Mutational analysis of a minibinder against a 2-oxoglutarate ferredoxin oxidoreductase subunit

Target, the delta subunit of 2-oxoglutarate ferredoxin oxidoreductase from Desulfurococcaceae: MAHALSLISKENKKYRVNVIIDRCKECGLCINICPVKVLSKSGILNKNGYRPPDPVNIEKCIGCRLCEYSCPDFAIFVEGVGK

Starting design, a 94-residue minibinder: GKSKEEILEEAFDKYHDEQVSLLSEFFKKTKKSGNGKLMRKLLKAFRKEKAEFYKRELEPEDDEDDEEAIKRVVESFHRKMRKIIRKFLKELSG

The two are predicted to dock like this:
């Protein structure tokens, strides 16, 4: 049983936000720091009983990477789309 | 035998609660004081330390059996991150 190893991934025209589901410990820092409120708590429980963030408002993402920088578990990454 | 990913996960787990506690305190205080500039300065310093961590992670790969080197890099990274947070907590007080 192979999959992208429990990722939540959403993109707009410029940016993709990736969440490694099982590394997240639901600290809420990334949700709190996002200046445009891209992220909210997902409805998914990961293997440790935590709810990782979901980029529900991905269209608002400006690519600032503050969520990525704040994460203590390296569970969230922002990358450019279209190379 | 443990994979490199497992070693990294275990090493990060050690420091998670401390880091979250300190950073949460900082975020709460910056919200109350409205000091968004200081919050952005802290996260910019975090970007710098994360970039340094990636560089050190590549160096331990010269010796793939060196679990201790990986643990030391992770420990050093978190120690520096805590120092940054405590420094900015003091700046909020001033």
């Amino acid at each position: 049983m192979a999959h992208a190893l429990s990722l939540i991934s959403k993109e707009n025209k410029k940016y993709r936000v990736n969440v490694i589901i099982d590394r997240c410990k639901e600290c809420g820092l990334c949700i709190n720091i996002c200046p445009v409120k891209v992220l909210s708590k997902s409805g998914i429980l990961n293997k440790n009983g935590y709810r990782p963030p979901d980029p529900v408002n991905i269209e608002k993402c400006i690519g600032c990477r503050l969520c990525e920088y704040s994460c203590p578990d390296f569970a969230i990454f922002v990358e450019g789309v279209g190379k | 035998g443990k994979s490199k990913e497992e070693i990294l996960e275990e090493a990060f787990d050690k420091y998670h609660d401390e880091q979250v506690s300190l950073l949460s305190e900082f975020f709460k205080k910056t919200k109350k004081s409205g000091n968004g500039k200081l919050m952005r300065k802290l996260l910019k310093a975090f970007r710098k330390e994360k970039a340094e961590f990636y560089k050190r992670e590549l160096e331990p790969e010269d010796d793939e059996d060196d679990e201790e080197a990986i643990k030391r890099v992770v420990e050093s990274f978190h120690r520096k991150m805590r120092k940054i947070i405590r420094k900015f907590l003091k700046e909020l007080s001033g």

The site combines a charged patch on the target (Arg23, Lys25 and Asp73), a hydrophobic stretch (Cys27, Leu29 and Ile33), and a helix carrying Leu66, Glu68, Tyr69 and Ser70 that leads into a loop with Cys71, Pro72 and Phe74. Binder helix 1 runs across the charged patch and the hydrophobic stretch, helix 2 lies against the target helix and loop, and helix 3 reaches Phe74. Structures and binding outcomes alike are predictions from modelled complexes, not measurements.

All mutations are in the binder. Each mutant is built on and compared with the parent sequence, the best design up to that point.

Mutant 1. With K50N, in helix 2, predicted affinity falls sharply. Binder Lys50 hydrogen-bonds to the backbone of target Glu68, Tyr69 and Cys71 and packs against Tyr69 and Phe74, whereas the mutant cannot be placed reliably on the target. Asparagine is probably too short to reach the backbone at the end of this target helix, where a positive amine is well suited. The parent sequence is retained.

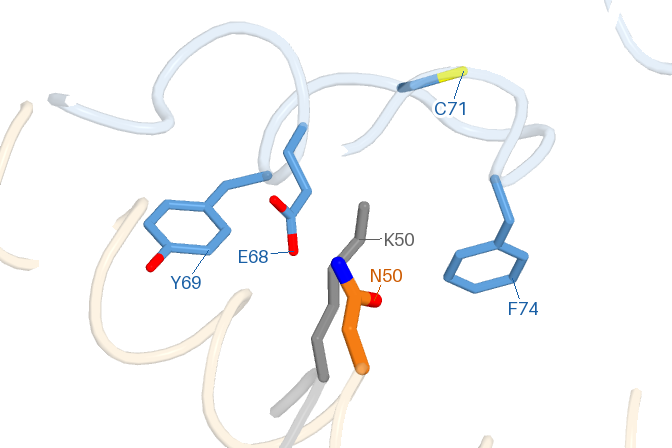
K50N near target Glu68, Tyr69, Cys71 and Phe74, with the old side chain in gray, the new one in orange and target residues in blue. Dashes in these pictures mark polar contacts in a single prediction; the text goes by what most predictions agree on, which may be fewer bonds.

Mutant 2. H16Y in helix 1 and R47I in helix 2 together make the modelled interaction much weaker. In the parent sequence, His16 packs on target Lys25 and hydrogen-bonds to Asp73, while Arg47 both packs on and hydrogen-bonds to target Tyr69. No dependable binding arrangement emerges for the mutant. Tyrosine moves the polar group farther out and isoleucine has none, so either change could be responsible, and neither is kept.

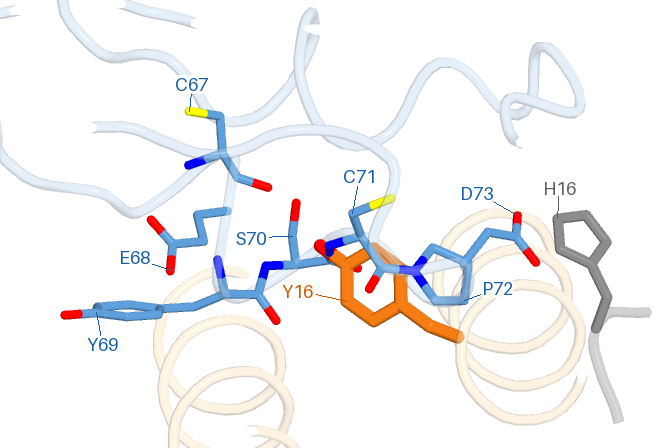
H16Y, overlaid on the parent pose, beside the target segment from Cys67 to Asp73.

Mutant 3. E9M, in helix 1, is predicted to be beneficial. Glu9 has no consistent contact with the target, but Met9 packs against target Arg23, and binder Phe12 gains packing on Asp73. The flexible, nonpolar methionine probably suits the hydrocarbon portion of the arginine, complementing the salt bridge from binder Glu5. This mutant becomes the parent sequence.

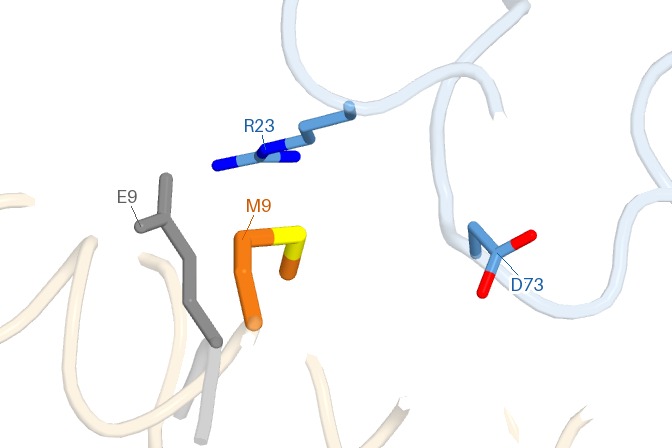
E9M with target Arg23 and Asp73.

Mutant 4. H16M, in helix 1, causes a large drop in predicted affinity. The histidine's packing on target Lys25 and hydrogen bond to Asp73 give way to a complex too uncertain to interpret. Methionine can pack but cannot donate a hydrogen bond to a carboxylate, which suggests that nonpolar bulk is insufficient here. His16 stays.

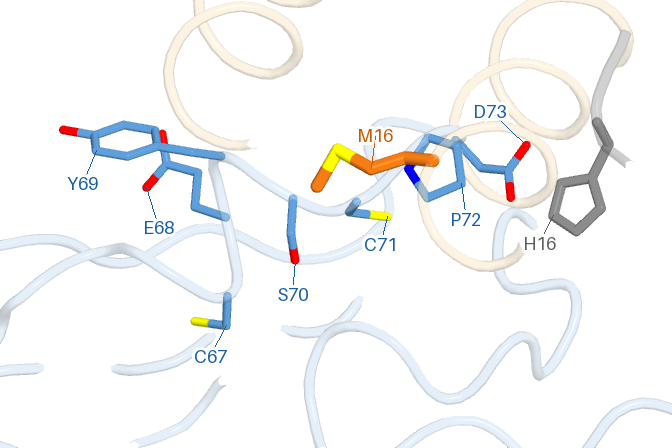
H16M, overlaid on the parent pose, with target residues Cys67 to Asp73.

Mutant 5. The modelled interaction gets weaker with F27E in helix 1 and F53Q in helix 2. Phe27 covers target Leu29, Ile33 and Ser70, of which Glu27 keeps only Ile33. Gln53 still touches target Phe74, as Phe53 does. Elsewhere, binder Phe12 loses its packing on Asp73, and Lys50 gains a hydrogen bond to the Tyr69 backbone. Polar side chains probably match these hydrophobic surfaces poorly, although the two effects are not separated. Both mutations are discarded.

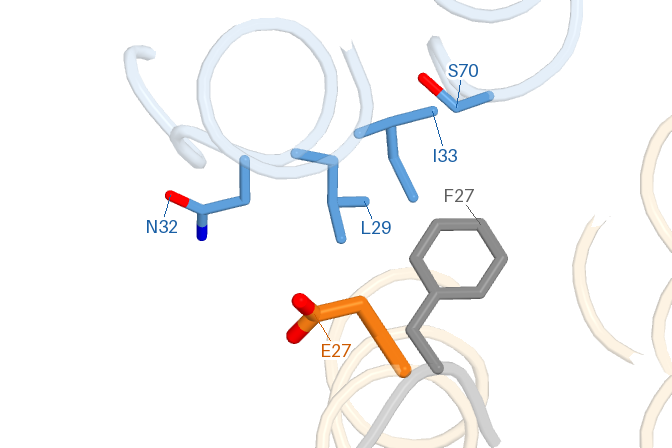
F27E with target Leu29, Asn32, Ile33 and Ser70.

Mutant 6. F77H, in helix 3, is predicted to be neutral. His77 packs on target Phe74 just as Phe77 does. A flat ring appears adequate at this position even when it is smaller and more polar. With no clear gain, the parent sequence keeps Phe77.

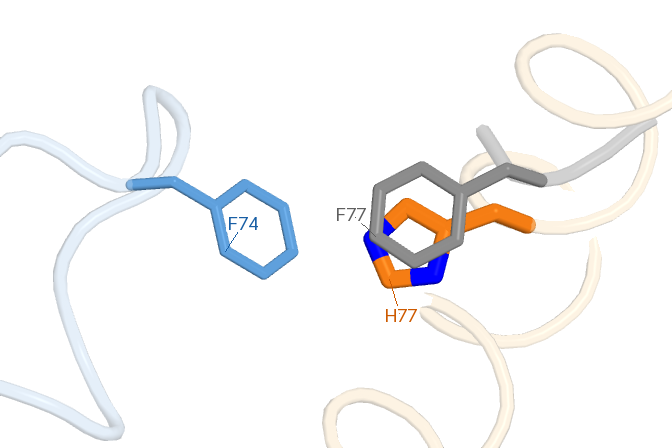
F77H beside target Phe74.

Mutant 7. Predicted affinity falls with F53L, in helix 2. Leucine preserves the contact with target Phe74, but binder Phe12 again loses Asp73 while Lys50 again gains the hydrogen bond to the Tyr69 backbone. Because leucine is also hydrophobic, the result suggests that the size or aromatic face of Phe53 matters, consistent with the glutamine in mutant 5. The mutation is not adopted.

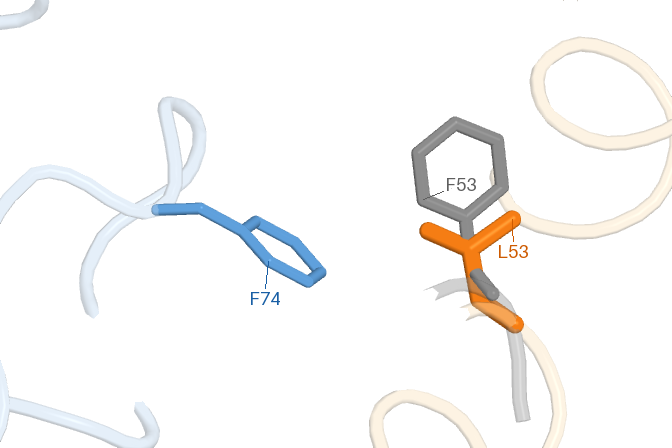
F53L beside target Phe74.

Mutant 8. R47V, in helix 2, is predicted to be deleterious. In the current parent sequence Arg47 packs on target Tyr69 without the starting design's hydrogen bond. Val47 also packs there, and binder Lys50 gains a hydrogen bond to the Tyr69 backbone, so the contacts alone do not explain the decline. A long, cationic side chain may cover the ring better than a short, branched one, which is also less favorable in a helix. Arg47 remains.

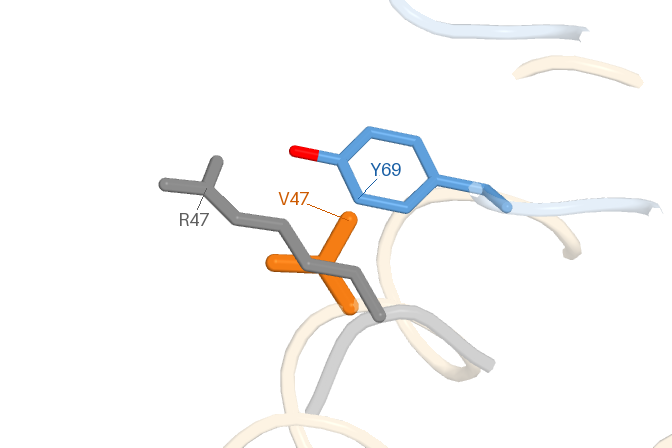
R47V beside target Tyr69.

Mutant 9. Combining F12H and V20M, both in helix 1, weakens the modelled interaction greatly. Phe12 normally packs on target Asp73 and Phe74, and Val20 on Cys27, but the mutant has no well-defined position on the target. Histidine offers less nonpolar surface and methionine may crowd the space by Cys27; their shares of the loss are unknown. The parent sequence is unchanged.

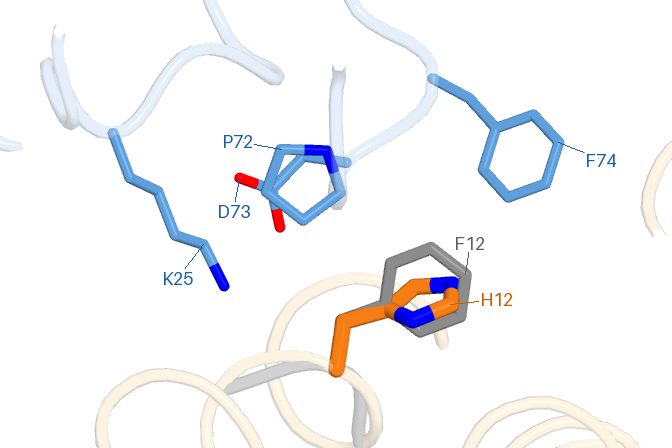
F12H, overlaid on the parent pose, with target Lys25, Pro72, Asp73 and Phe74.

Mutant 10. H16F, in helix 1, is predicted to be strongly deleterious. Phenylalanine keeps a ring in the position that faces target Lys25, yet the model no longer settles on a credible complex. Like methionine, it cannot supply the hydrogen bond to target Asp73. Since the tyrosine of mutant 2 offers no rescue in that background, the position seems to need both the compact shape and the ring nitrogens of histidine, which is retained.

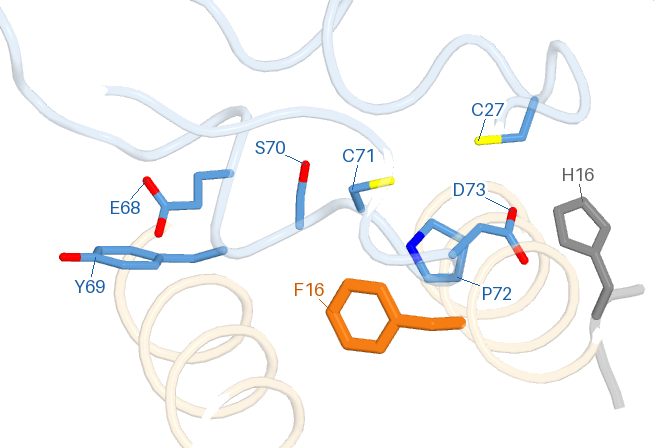
H16F, overlaid on the parent pose, with target Cys27 and residues Glu68 to Asp73.

Mutant 11. For F12E with H16L, both in helix 1, predicted affinity falls steeply. Phe12 packs on target Asp73 and Phe74, and His16 engages Lys25 and Asp73, whereas the mutant's contacts cannot be assigned with confidence. Glutamate would bring a negative charge near Asp73, and leucine cannot hydrogen-bond to it. The other substitutions at position 16 suggest that H16L could be enough to cause the loss. Neither mutation is carried forward.

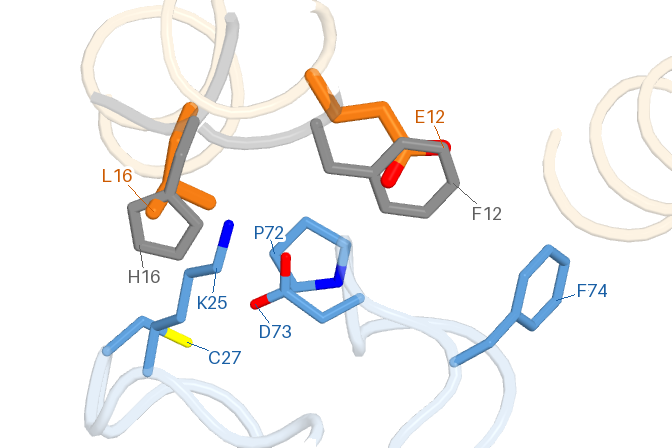
H16L and F12E with target Lys25, Cys27, Pro72, Asp73 and Phe74.

Mutant 12. D13W in helix 1 and K50A in helix 2 give a far weaker modelled interaction. Asp13 packs against and forms a salt bridge with target Lys25, and Lys50 hydrogen-bonds to the backbone of Glu68 and Cys71 while lying against Tyr69 and Phe74. The mutant's placement is unreliable. Tryptophan lacks the negative charge and alanine lacks both reach and amine, so either could contribute. The pair is rejected.

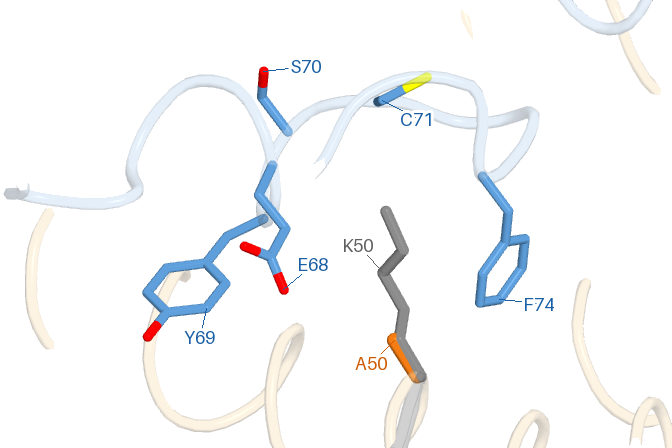
K50A, overlaid on the parent pose, with target Glu68, Tyr69, Ser70, Cys71 and Phe74.

Mutant 13. E5V in helix 1 plus L58Q in helix 2 is predicted to be highly deleterious. Binder Glu5 forms a salt bridge with target Arg23 and packs on target Leu5, while Leu58 has no persistent target contact. The mutant yields no trustworthy complex. Removing the charge pair is one plausible cause, but glutamine at position 58 could also disturb the binder's own packing. The parent sequence stands.

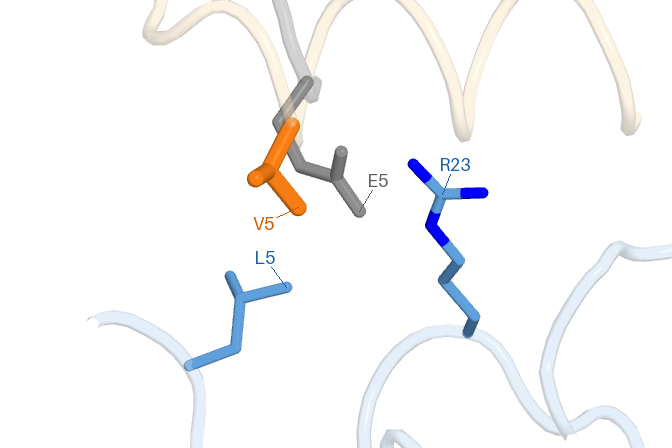
E5V with target Leu5 and Arg23.

Mutant 14. Predicted affinity drops markedly when F12I and S24P are introduced in helix 1. Phe12 lies against target Asp73 and Phe74, and Ser24 only grazes Leu29; after mutation, the binding geometry is uncertain. Proline lacks a backbone amide hydrogen and may kink the helix, while isoleucine removes an aromatic face. The two possibilities cannot be distinguished, and both mutations are dropped.

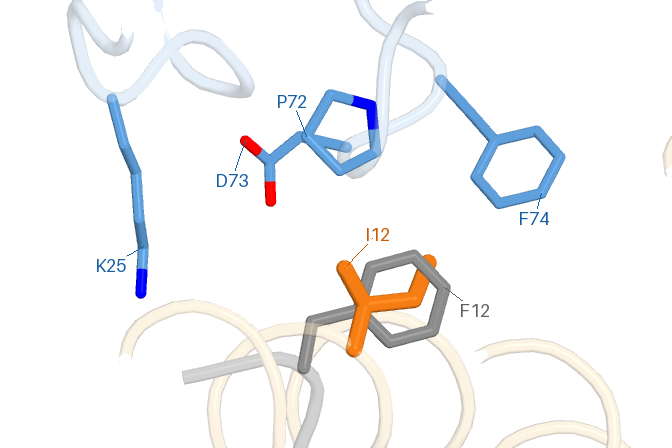
F12I with target Lys25, Pro72, Asp73 and Phe74.

Mutant 15. With L23F and S24M, both in helix 1, predicted affinity rises. Phe23 keeps the packing of Leu23 on target Leu29 but not on Ser70, and Met24 packs on Leu29, which serine scarcely reaches. Binder Phe27 gains target Asn32 while leaving Leu29 and Ser70, and Gln19 loses its packing on Pro72. Larger nonpolar side chains probably bury Leu29 well enough to outweigh these losses, though neither mutation can be credited alone. Both join E9M in the new parent sequence.

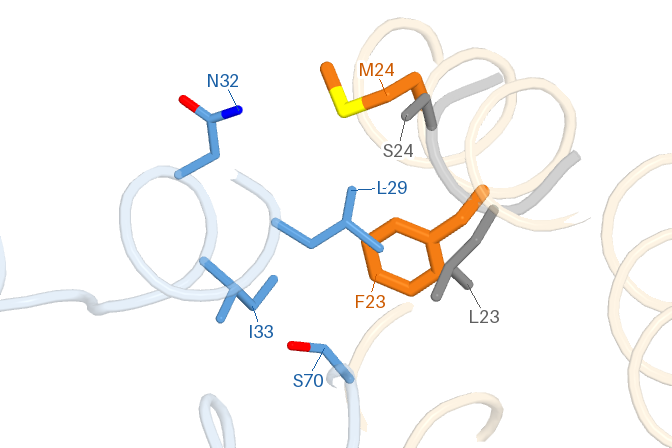
L23F and S24M with target Leu29, Asn32, Ile33 and Ser70.

Mutant 16. L43M and Y54R, both in helix 2, leave the modelled interaction about the same. Met43 packs on target Ile33, Leu66, Tyr69 and Ser70, as Leu43 does. Tyr54 has no stable target contact in this parent sequence, whereas Arg54 forms a salt bridge with target Glu68, and binder Lys50 adds a hydrogen bond to the Tyr69 backbone. The new charge pair may gain little in competition with water, or the two mutations may offset each other. Neither is kept.

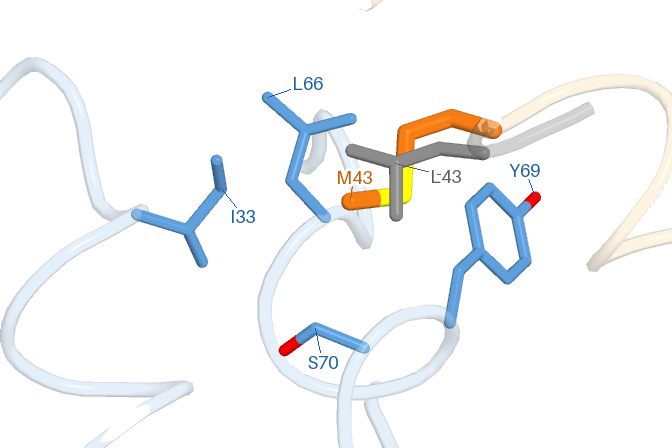
L43M with target Ile33, Leu66, Tyr69 and Ser70.

Mutant 17. E25R, in helix 1, has essentially no effect on predicted affinity. Neither Glu25 nor Arg25 of the binder makes lasting contact with the target, which probably explains why charge reversal is tolerated. The only contact lost is the packing of binder Asp13 on target Lys25. The parent sequence is retained.

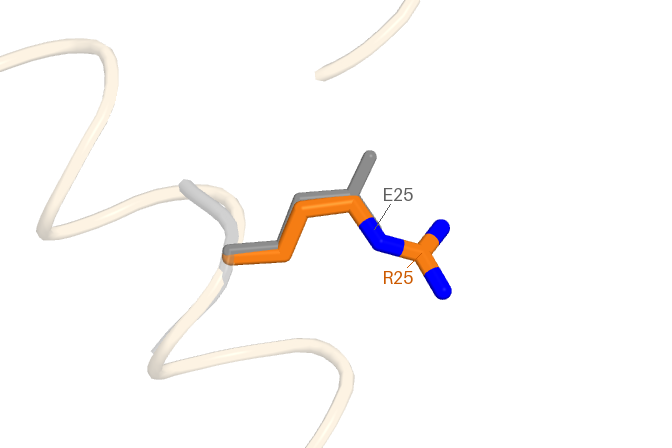
E25R, with no target residue close enough to be drawn.

Mutant 18. Q19I in helix 1 and F46V in helix 2 are together predicted to be deleterious. Gln19 only brushes target Pro72, and Phe46 only brushes Tyr69 and Ser70. In the mutant, Ile19 packs on Pro72, Val46 packs on Tyr69, and binder Phe27 regains Leu29. These added contacts do not account for the result; branched side chains and the loss of a large ring may instead destabilize the binder's helices. Both mutations are set aside.

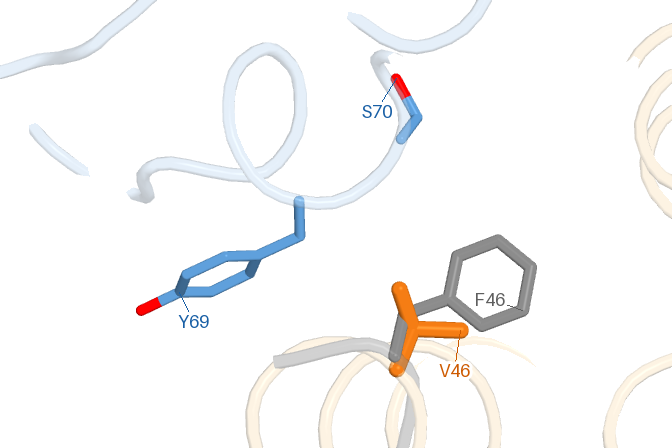
F46V with target Tyr69 and Ser70.

Mutant 19. The modelled interaction becomes much weaker with D13L in helix 1 and K50Q in helix 2. Leucine cannot reproduce the salt bridge from Asp13 to target Lys25, and glutamine lacks the charged amine that Lys50 directs at the backbone of target Glu68 and Cys71. No convincing binding mode remains. Every replacement of Lys50 fares very poorly, including asparagine alone, so the separate role of Asp13 stays unresolved. The mutant is not adopted.

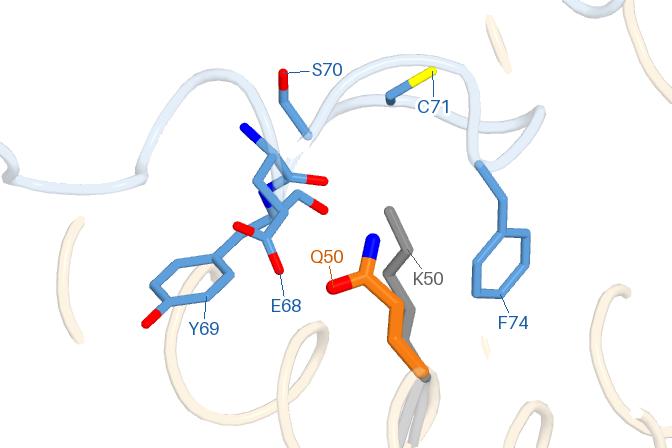
K50Q, overlaid on the parent pose, with target Glu68, Tyr69, Ser70, Cys71 and Phe74.

The best design overall is mutant 15, which carries E9M, L23F and S24M. Its interface is modelled with confidence, and its predicted affinity is far higher than that of the starting design.

Final design: GKSKEEILMEAFDKYHDEQVSLFMEFFKKTKKSGNGKLMRKLLKAFRKEKAEFYKRELEPEDDEDDEEAIKRVVESFHRKMRKIIRKFLKELSG

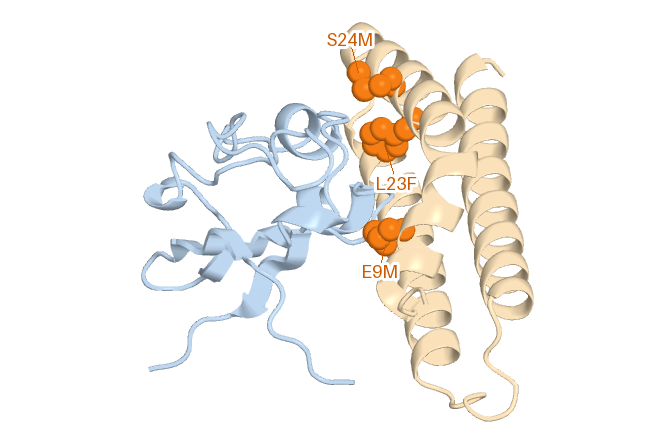
The final complex, with the target in pale blue, the binder in pale orange and side chains that differ from the starting design as orange spheres.

The predictions favor a binder with two precisely placed polar side chains. His16 hydrogen-bonds to target Asp73 while packing among Lys25, Cys27 and Pro72, and Lys50 reaches the backbone of target Glu68 and Cys71. Acidic residues at binder positions 5 and 13 pair with target Arg23 and Lys25 and appear worth keeping, although neither is mutated in isolation.

Around these, the predictions favor ample nonpolar packing: methionine at position 9 against target Arg23, Phe23 and Met24 alongside Val20 over target Leu29, and Phe27, Met39 and a leucine or methionine at position 43 over target Ile33. Target Tyr69 is better served by arginine than valine at position 47. Target Phe74 is met by binder rings at positions 12, 53 and 77, with direct support for phenylalanine at 53 and tolerance of histidine at 77.

The models argue against replacing His16 or Lys50, shrinking Arg47 or Phe53, and, less certainly, altering Phe12, placing a charge at position 27 or putting proline within helix 1. An added contact or salt bridge does not by itself ensure higher predicted affinity.